Client: The target is a bacterial HTH cro/C1-type domain-containing protein: MDKKLATTIGAGARAARSRLELTQADVAERIDVATEVYGRLERGGMLPSVQTLLKLCHELHVSADELLGLASQGAPPSRVSESSSSPPERPEVRRLLRTVRQLEAPHVKLLGLVANALGRR

The starting minibinder is: SFKLLLKALFELIFVLFDDFDDDFYDLYDRLNEIVENGDDDDEESNREAFEIFEEGASRFDSETFDEMVTVARNA

The two are predicted to dock like this:
Amino acid sequence: MDKKLATTIGAGARAARSRLELTQADVAERIDVATEVYGRLERGGMLPSVQTLLKLCHELHVSADELLGLASQGAPPSRVSESSSSPPERPEVRRLLRTVRQLEAPHVKLLGLVANALGRR
Amino acid sequence: SFKLLLKALFELIFVLFDDFDDDFYDLYDRLNEIVENGDDDDEESNREAFEIFEEGASRFDSETFDEMVTVARNA
């Protein structure tokens, strides 16, 4: 598990939750996970599945760019050390997330519903 | 845009499944071309994109097809 990526996602989720003035329990309920699981996510103790990441984007009104630490207001990633120390996601996941960053919020919601439905199988 | 949703759903298939043939990659390439060249509100390009998406989804089990196509139809 990539601790740097998990920490980045957790911090992004925490910042977005704070903007909405929601508790961890509120978010956990909205994304259909146990509160303890969501708390671990915020602390960087787990890397969320694609389905969970999409639900977070929808419920917290935040882009995947913001959650992944790719927003333009952040410092650019360190070129050499981050390339060597942070193995990329699966190429197909990276491609999907690039498209998700361009989607409107209602469409991100629909994509998340499909991903959740197919992932439950 | 509607076409961008279809592209995202198609890309979700690559995340969830394995073993894609050349015909499937051809469908994705055609979809990308329509997304890049078509206006967001153009009904003809939306229909073309949906037809390509529907063909791609039909290569999987009926539950996957129904879920993806139903969502796209109601978007």

Consultant: Every structure and binding outcome here comes from computation, not from experiment.

Client: What is the expected outcome of a binder with proline in place of Leu16, aspartate in place of Glu63, tyrosine in place of Glu67 and serine in place of Val71?

Consultant: Much weaker predicted binding, with no reliable pose. The original residues cover the target's Leu110, Val114, Ala117 and Leu118 and form a salt bridge to its Arg121. Proline may disrupt the binder's first helix, and serine gives up hydrophobic surface, but their effects can't be separated.

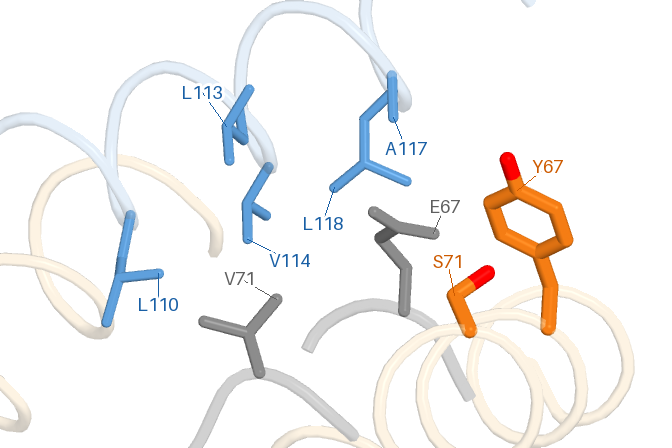
Tyrosine in place of Glu67 and serine in place of Val71, overlaid on the earlier pose, with old side chains gray, new ones orange, and target residues including Leu110 and Val114 blue. In every panel, a dashed line is a polar contact in that particular model; the description keeps to bonds found in a majority of the models.

Client: Would asparagine in place of Leu4, leucine in place of both Ala8 and Glu11, and isoleucine in place of Val15 bind better or worse than the baseline?

Consultant: Far worse, by prediction, and the binder's placement becomes uncertain. These first-helix positions meet the target's Leu96, Leu103 and Leu111, among others. Losing Glu11's hydrogen bond to target Thr99 may contribute, as may crowding at position 8.

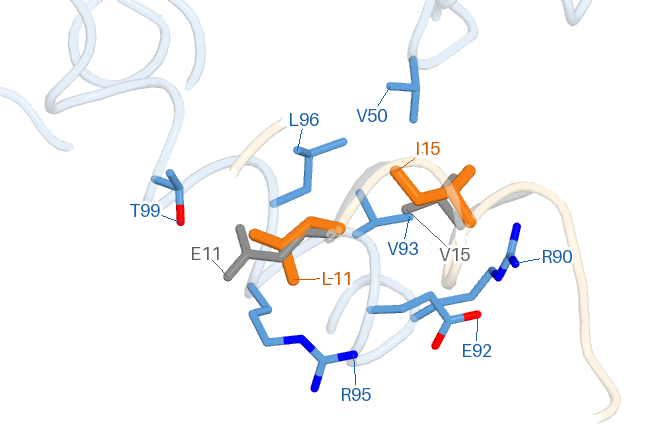
Isoleucine in place of Val15 and leucine in place of Glu11, overlaid near target Val93, Leu96 and Thr99.

Client: Is binding impaired by phenylalanine in place of Leu5?

Consultant: No, it's predicted to stay about the same. Leucine touches target His107, and the ring also reaches Leu110 and Leu111. However, binder Asp61 and Thr64 lose their polar links to target Arg121, and binder Met68 leaves target Val114. Gains and losses may cancel, and the baseline keeps leucine.

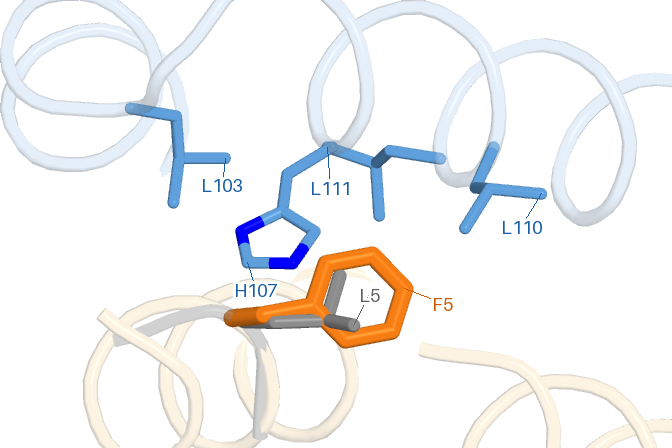
Phenylalanine in place of Leu5, beside target His107, Leu110 and Leu111.

Client: Predict the consequence of tryptophan in place of Ala75.

Consultant: Weaker engagement is expected. The binder's last residue only grazes target Leu110, and the mutant has no dependable pose, so the contacts don't explain the drop.

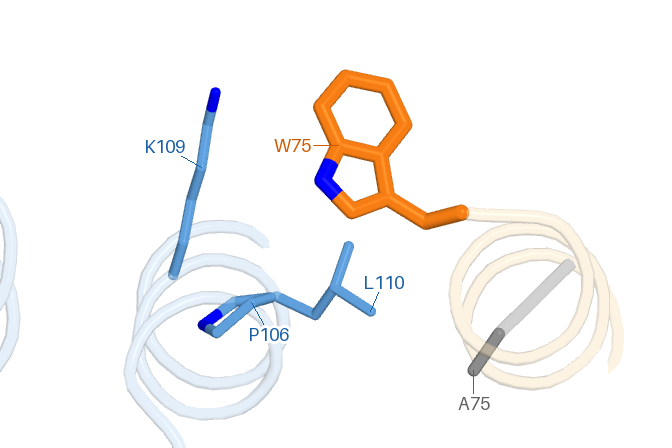
Tryptophan in place of Ala75, overlaid near target Pro106, Lys109 and Leu110.

Client: What should I expect from asparagine in place of Lys7, methionine in place of Glu11, tryptophan in place of Val15 and glutamine in place of Asp61?

Consultant: Greatly diminished predicted binding, without a clear docking position. In the baseline, Lys7 and Glu11 meet target Thr99, Val15 sits against target Val93 and Leu96, and Asp61 pairs with target Arg121. Lost polar partners or added bulk could be responsible.

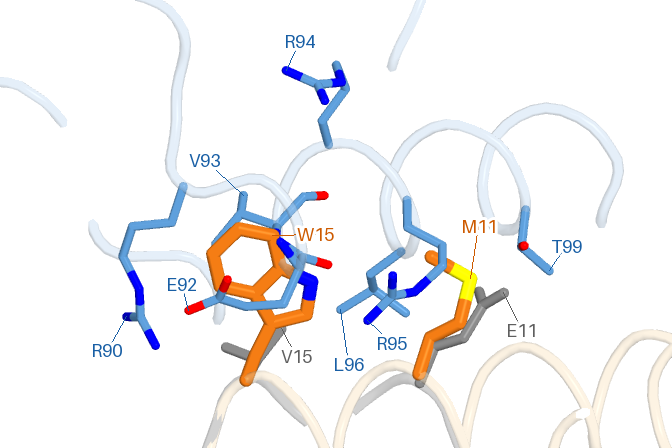
Tryptophan in place of Val15 and methionine in place of Glu11, overlaid near target Val93, Arg95 and Leu96.

Client: I'm considering tyrosine in place of Ala8, valine in place of Leu9, isoleucine in place of Leu12 and arginine in place of Phe14. Better or worse?

Consultant: Far worse in the prediction, which can't place this mutant reliably. Ala8, Leu9 and Leu12 converge on target Leu111, while Phe14 is peripheral. Tyrosine may overfill that cluster, and beta-branched valine and isoleucine generally suit helices less well than leucine.

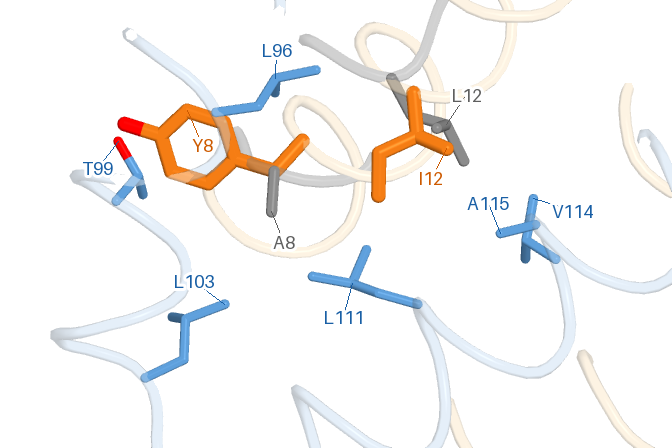
Isoleucine in place of Leu12 and tyrosine in place of Ala8, with target Leu96, Leu111 and Val114.

Client: Does tyrosine in place of Glu11 impair binding?

Consultant: Yes, predicted binding falls sharply, leaving no trustworthy pose. Glutamate lies along the target's Arg95 and Leu96 and hydrogen-bonds to its Thr99. This lone change suggests that a slim, acidic side chain suits the spot better than a neutral ring.

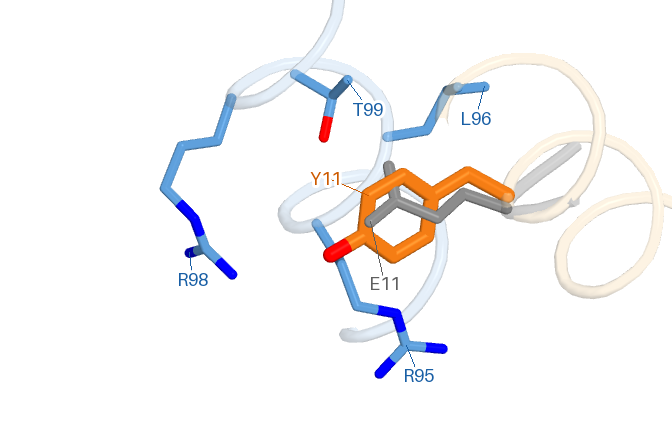
Tyrosine in place of Glu11, overlaid near target Arg95, Leu96 and Thr99.

Client: How does engagement respond to lysine in place of Ala8, phenylalanine in place of Leu12, and arginine in place of both Val15 and Glu67?

Consultant: It's predicted to be much weaker, with the new contacts unresolved. The original residues rest on a largely nonpolar target surface that includes Leu96, Leu111, Val114 and Leu118. Burying positive charges there is probably costly, and phenylalanine may not fit Leu12's space.

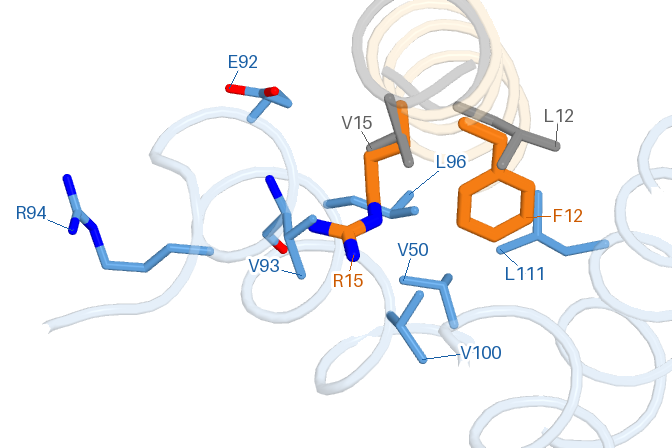
Arginine in place of Val15 and phenylalanine in place of Leu12, overlaid near target Val93, Leu96 and Leu111.

Client: What is the expected outcome of proline in place of Ala8?

Consultant: Severely diminished binding is predicted, with no settled pose. Alanine tucks its methyl group against target Leu111 and favors a helix. Proline lacks the backbone hydrogen a helix needs, so it plausibly distorts the main binding surface.

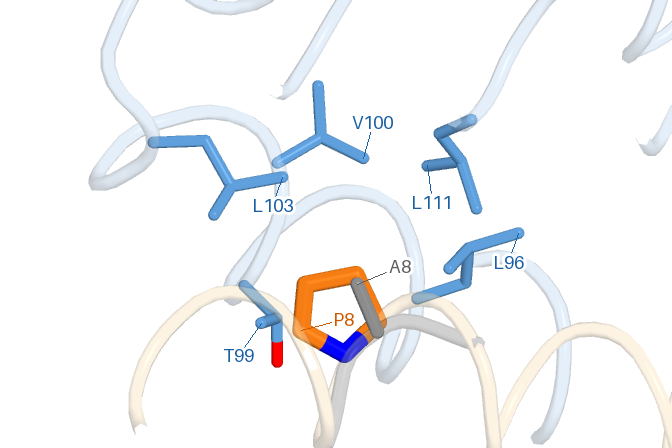
Proline in place of Ala8, overlaid near target Thr99, Leu103 and Leu111.

Client: Is a mutant with tyrosine in place of both Leu4 and Phe17, serine in place of Ala8 and threonine in place of Glu67 better or worse?

Consultant: Predicted binding is far worse, and the arrangement is uncertain. Leu4 normally meets target Thr99, Gln102 and Leu103, Glu67 lies over target Ala117, and Phe17 just brushes target Arg121. A ring at position 4 or a hydroxyl facing target Leu111 could be unfavorable, but neither is isolated.

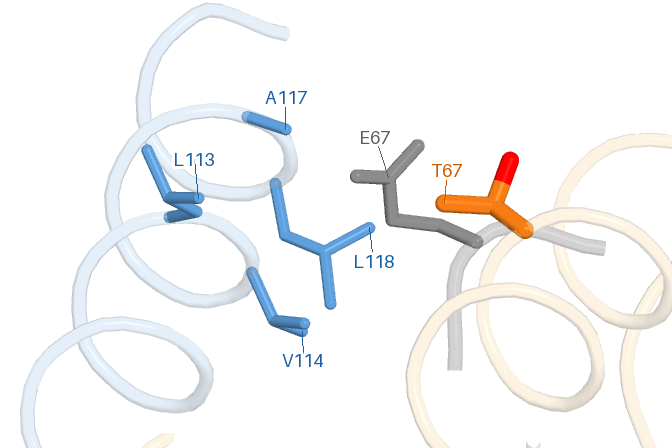
Threonine in place of Glu67, overlaid near target Val114, Ala117 and Leu118.

Client: Is binding impaired by tryptophan in place of Val15 alone?

Consultant: Yes, heavily, according to the prediction, and no credible pose emerges. Valine nestles among the target's Glu92, Val93 and Leu96, with its backbone hydrogen-bonded to target Arg90. Tryptophan is probably too large to preserve that fit.

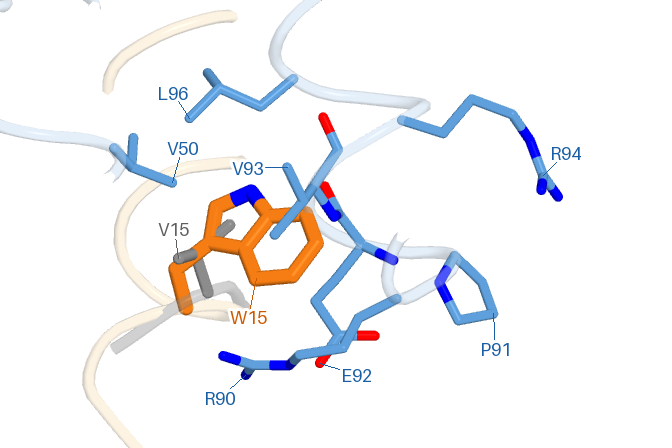
Tryptophan in place of Val15, overlaid near target Arg90, Glu92, Val93 and Leu96.

Client: Predict the effect of threonine in place of both Ser1 and Leu16, tyrosine in place of Glu11 and tryptophan in place of Thr64.

Consultant: Much weaker modelled engagement, with no firm placement. Leu16 and Thr64 originally share target Leu118, while Ser1 skims target His107. Tyrosine at position 11 is damaging by itself, so this says little about the other changes.

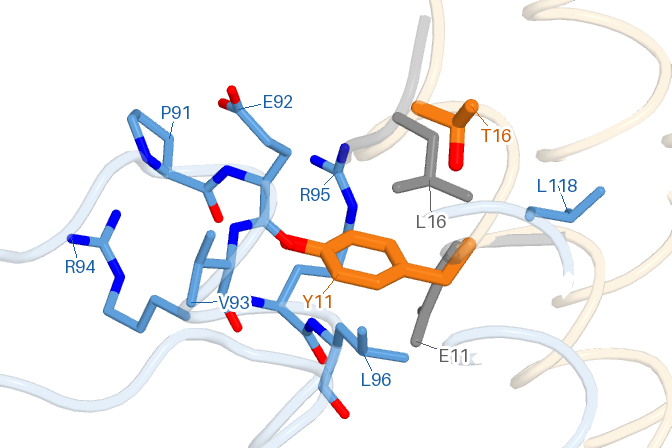
Tyrosine in place of Glu11 and threonine in place of Leu16, overlaid near target Arg95, Leu96 and Leu118.

Client: What should I expect from leucine in place of Ile13?

Consultant: Improved predicted binding, making this the new baseline. Neither residue touches the target consistently, and binder Met68 loses its packing against target Val114, so contacts don't account for the gain. Leucine may stabilize the first helix or its fit within the binder.

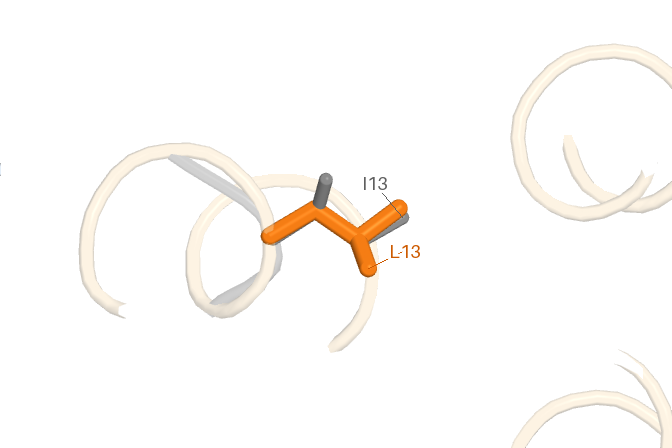
Leucine in place of Ile13, with no target residue near enough to show.

Client: Would alanine in place of both Ser45 and Val71, with isoleucine in place of both Thr64 and Glu67, bind better or worse than that baseline?

Consultant: Better, by prediction, and all four changes carry forward with Leu13. In the fourth helix, Ile64 keeps the contact with target Leu118, and Ile67 those with target Ala117 and Leu118. Nonpolar side chains plausibly suit that patch better than threonine and glutamate. Ala71 retains target Leu110 but gives up Val114, and position 45 makes no lasting contact. No single change can take the credit.

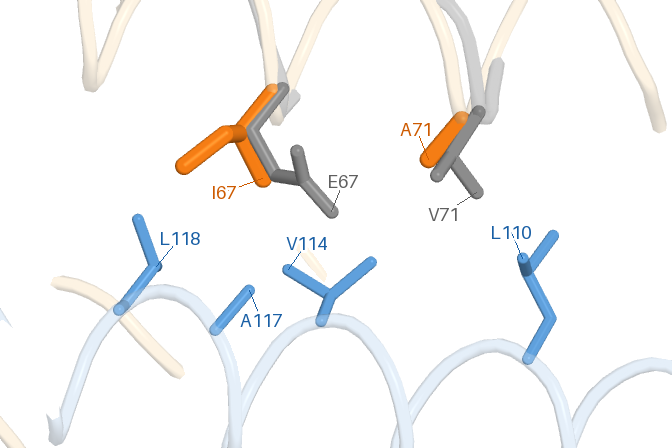
Isoleucine in place of Glu67 and alanine in place of Val71, with target Leu110, Val114, Ala117 and Leu118.

Client: Does proline in place of Phe14 impair binding?

Consultant: Yes, predicted binding drops. Phenylalanine lightly touches the target's Arg90, Glu92 and Arg95. Proline settles against that Glu92, and binder Phe17 gains contact with target Leu118, but strain in the first helix may outweigh both.

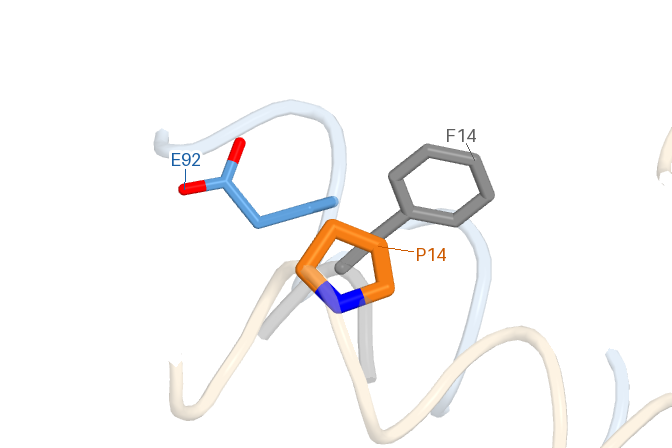
Proline in place of Phe14, beside target Glu92.

Client: What happens to engagement with valine in place of Leu4 and tyrosine in place of each of Phe20, Asp21 and Ala71?

Consultant: It's expected to be far weaker. Val4 keeps target Leu103 but loses Thr99 and Gln102. Tyr20 makes no stable contact, and Tyr21 only brushes the target's Arg14 and Arg95. Tyr71 extends from target Leu110 to Leu113 and Val114, yet this doesn't rescue the mutant. The shorter reach at position 4 is one possible cause.

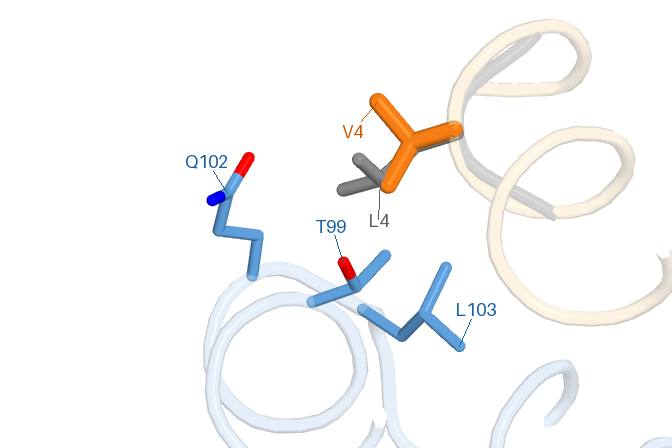
Valine in place of Leu4, with target Thr99, Gln102 and Leu103.

Client: What is expected from glutamate in place of Leu4, leucine in place of both Ala8 and Glu11, and aspartate in place of Glu36?

Consultant: A large loss of predicted binding, with no dependable pose. Glu36 has no regular target partner, so the first helix is the likelier source. The changes there would put charge near target Leu103, add bulk against Leu111 and remove the hydrogen bond to Thr99.

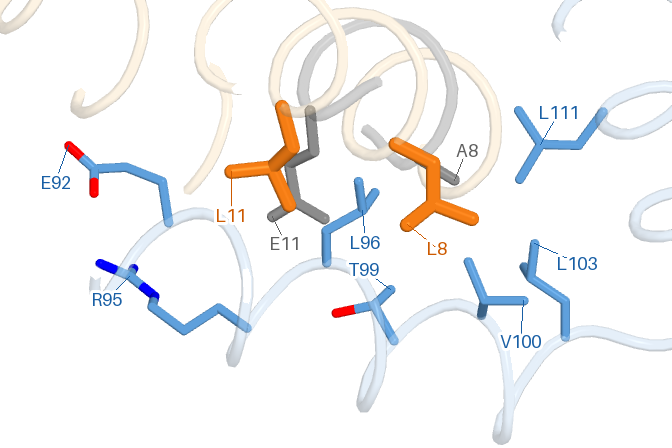
Leucine in place of both Ala8 and Glu11, with target Leu96, Thr99 and Leu111.

Client: I'm weighing glycine in place of Ser1, lysine in place of Phe14, phenylalanine in place of Met68 and isoleucine in place of Ala71. Better or worse?

Consultant: Far worse, as modelled. Phe68 presses more fully on target Val114 and Leu118 than methionine does, and Ile71 also gains Val114. But Lys14 puts positive charge beside target Arg95, which may repel it. Binder Lys7, Tyr28 and Ile67 also lose their packing on target Thr99, Arg95 and Ala117, respectively.

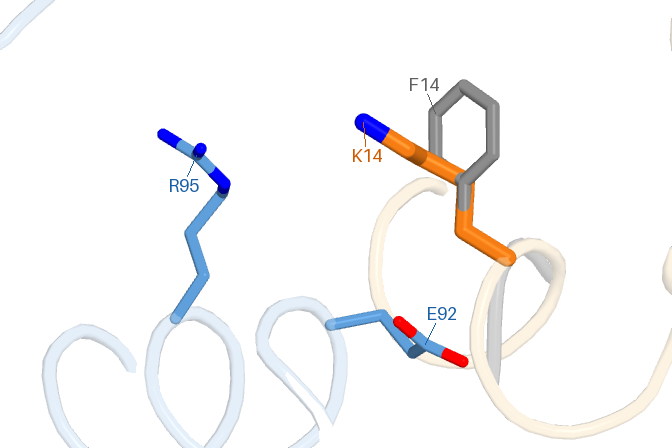
Lysine in place of Phe14, beside target Glu92 and Arg95.

Client: Is binding impaired by tyrosine in place of Val15?

Consultant: Yes, it's predicted to weaken. Tyrosine retains the target's Val93 and Leu96 but loses Glu92 and the backbone hydrogen bond to Arg90. As with tryptophan, a large ring seems a poor match for this site.

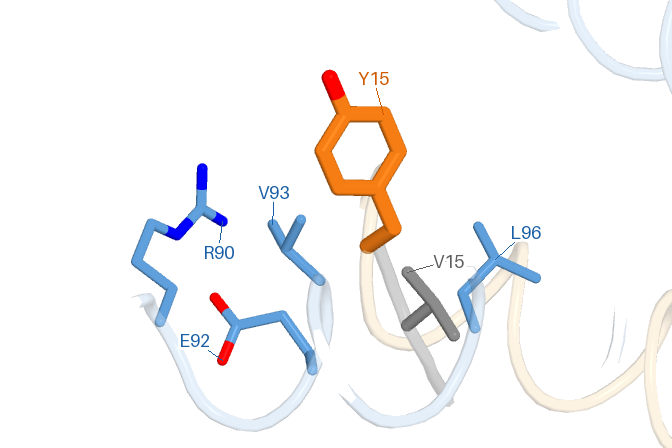
Tyrosine in place of Val15, with target Arg90, Glu92, Val93 and Leu96.

Client: Which design is best overall?

Consultant: The one carrying Leu13, Ala45, Ile64, Ile67 and Ala71. Its predicted binding is far better than the starting design's, and its interface is modelled with confidence. Its sequence is: SFKLLLKALFELLFVLFDDFDDDFYDLYDRLNEIVENGDDDDEEANREAFEIFEEGASRFDSEIFDIMVTAARNA

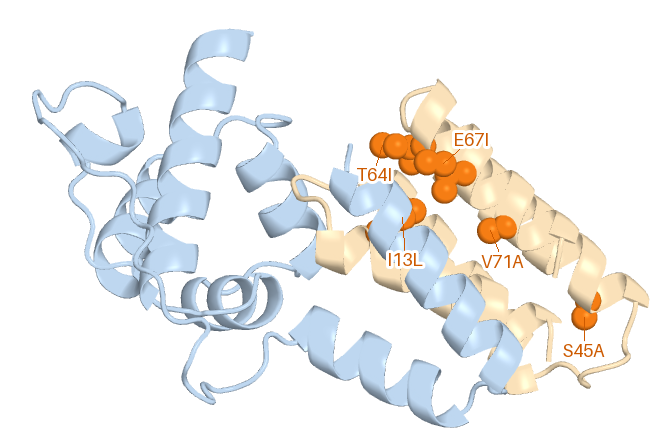
The final complex, with the target pale blue, the binder pale orange and side chains that differ from the start as orange spheres.

Client: What does this target want from a binder?

Consultant: The predictions favor an unbroken first helix with a closely fitted, mostly aliphatic face. Binder Leu4 reaches target Thr99, Gln102 and Leu103. Small Ala8 joins Leu9 and Leu12 around target Leu111, and Leu16 covers target Leu118. Single changes support glutamate at position 11, beside target Arg95 and hydrogen-bonded to Thr99, and compact valine at position 15, against target Val93 and Leu96.

They also favor nonpolar side chains on the fourth helix, with Ile64 and Ile67 over target Leu118 and Ala71 against target Leu110, though that evidence comes as a group with binder Ala45. Leucine at position 13 helps without steady target contact.

They disfavor proline in the first helix, large rings at positions 11 and 15, and tryptophan at position 75. Less certainly, they argue against bulk at position 8 and positive charge near target Arg95. Extra contacts alone don't ensure better predicted binding.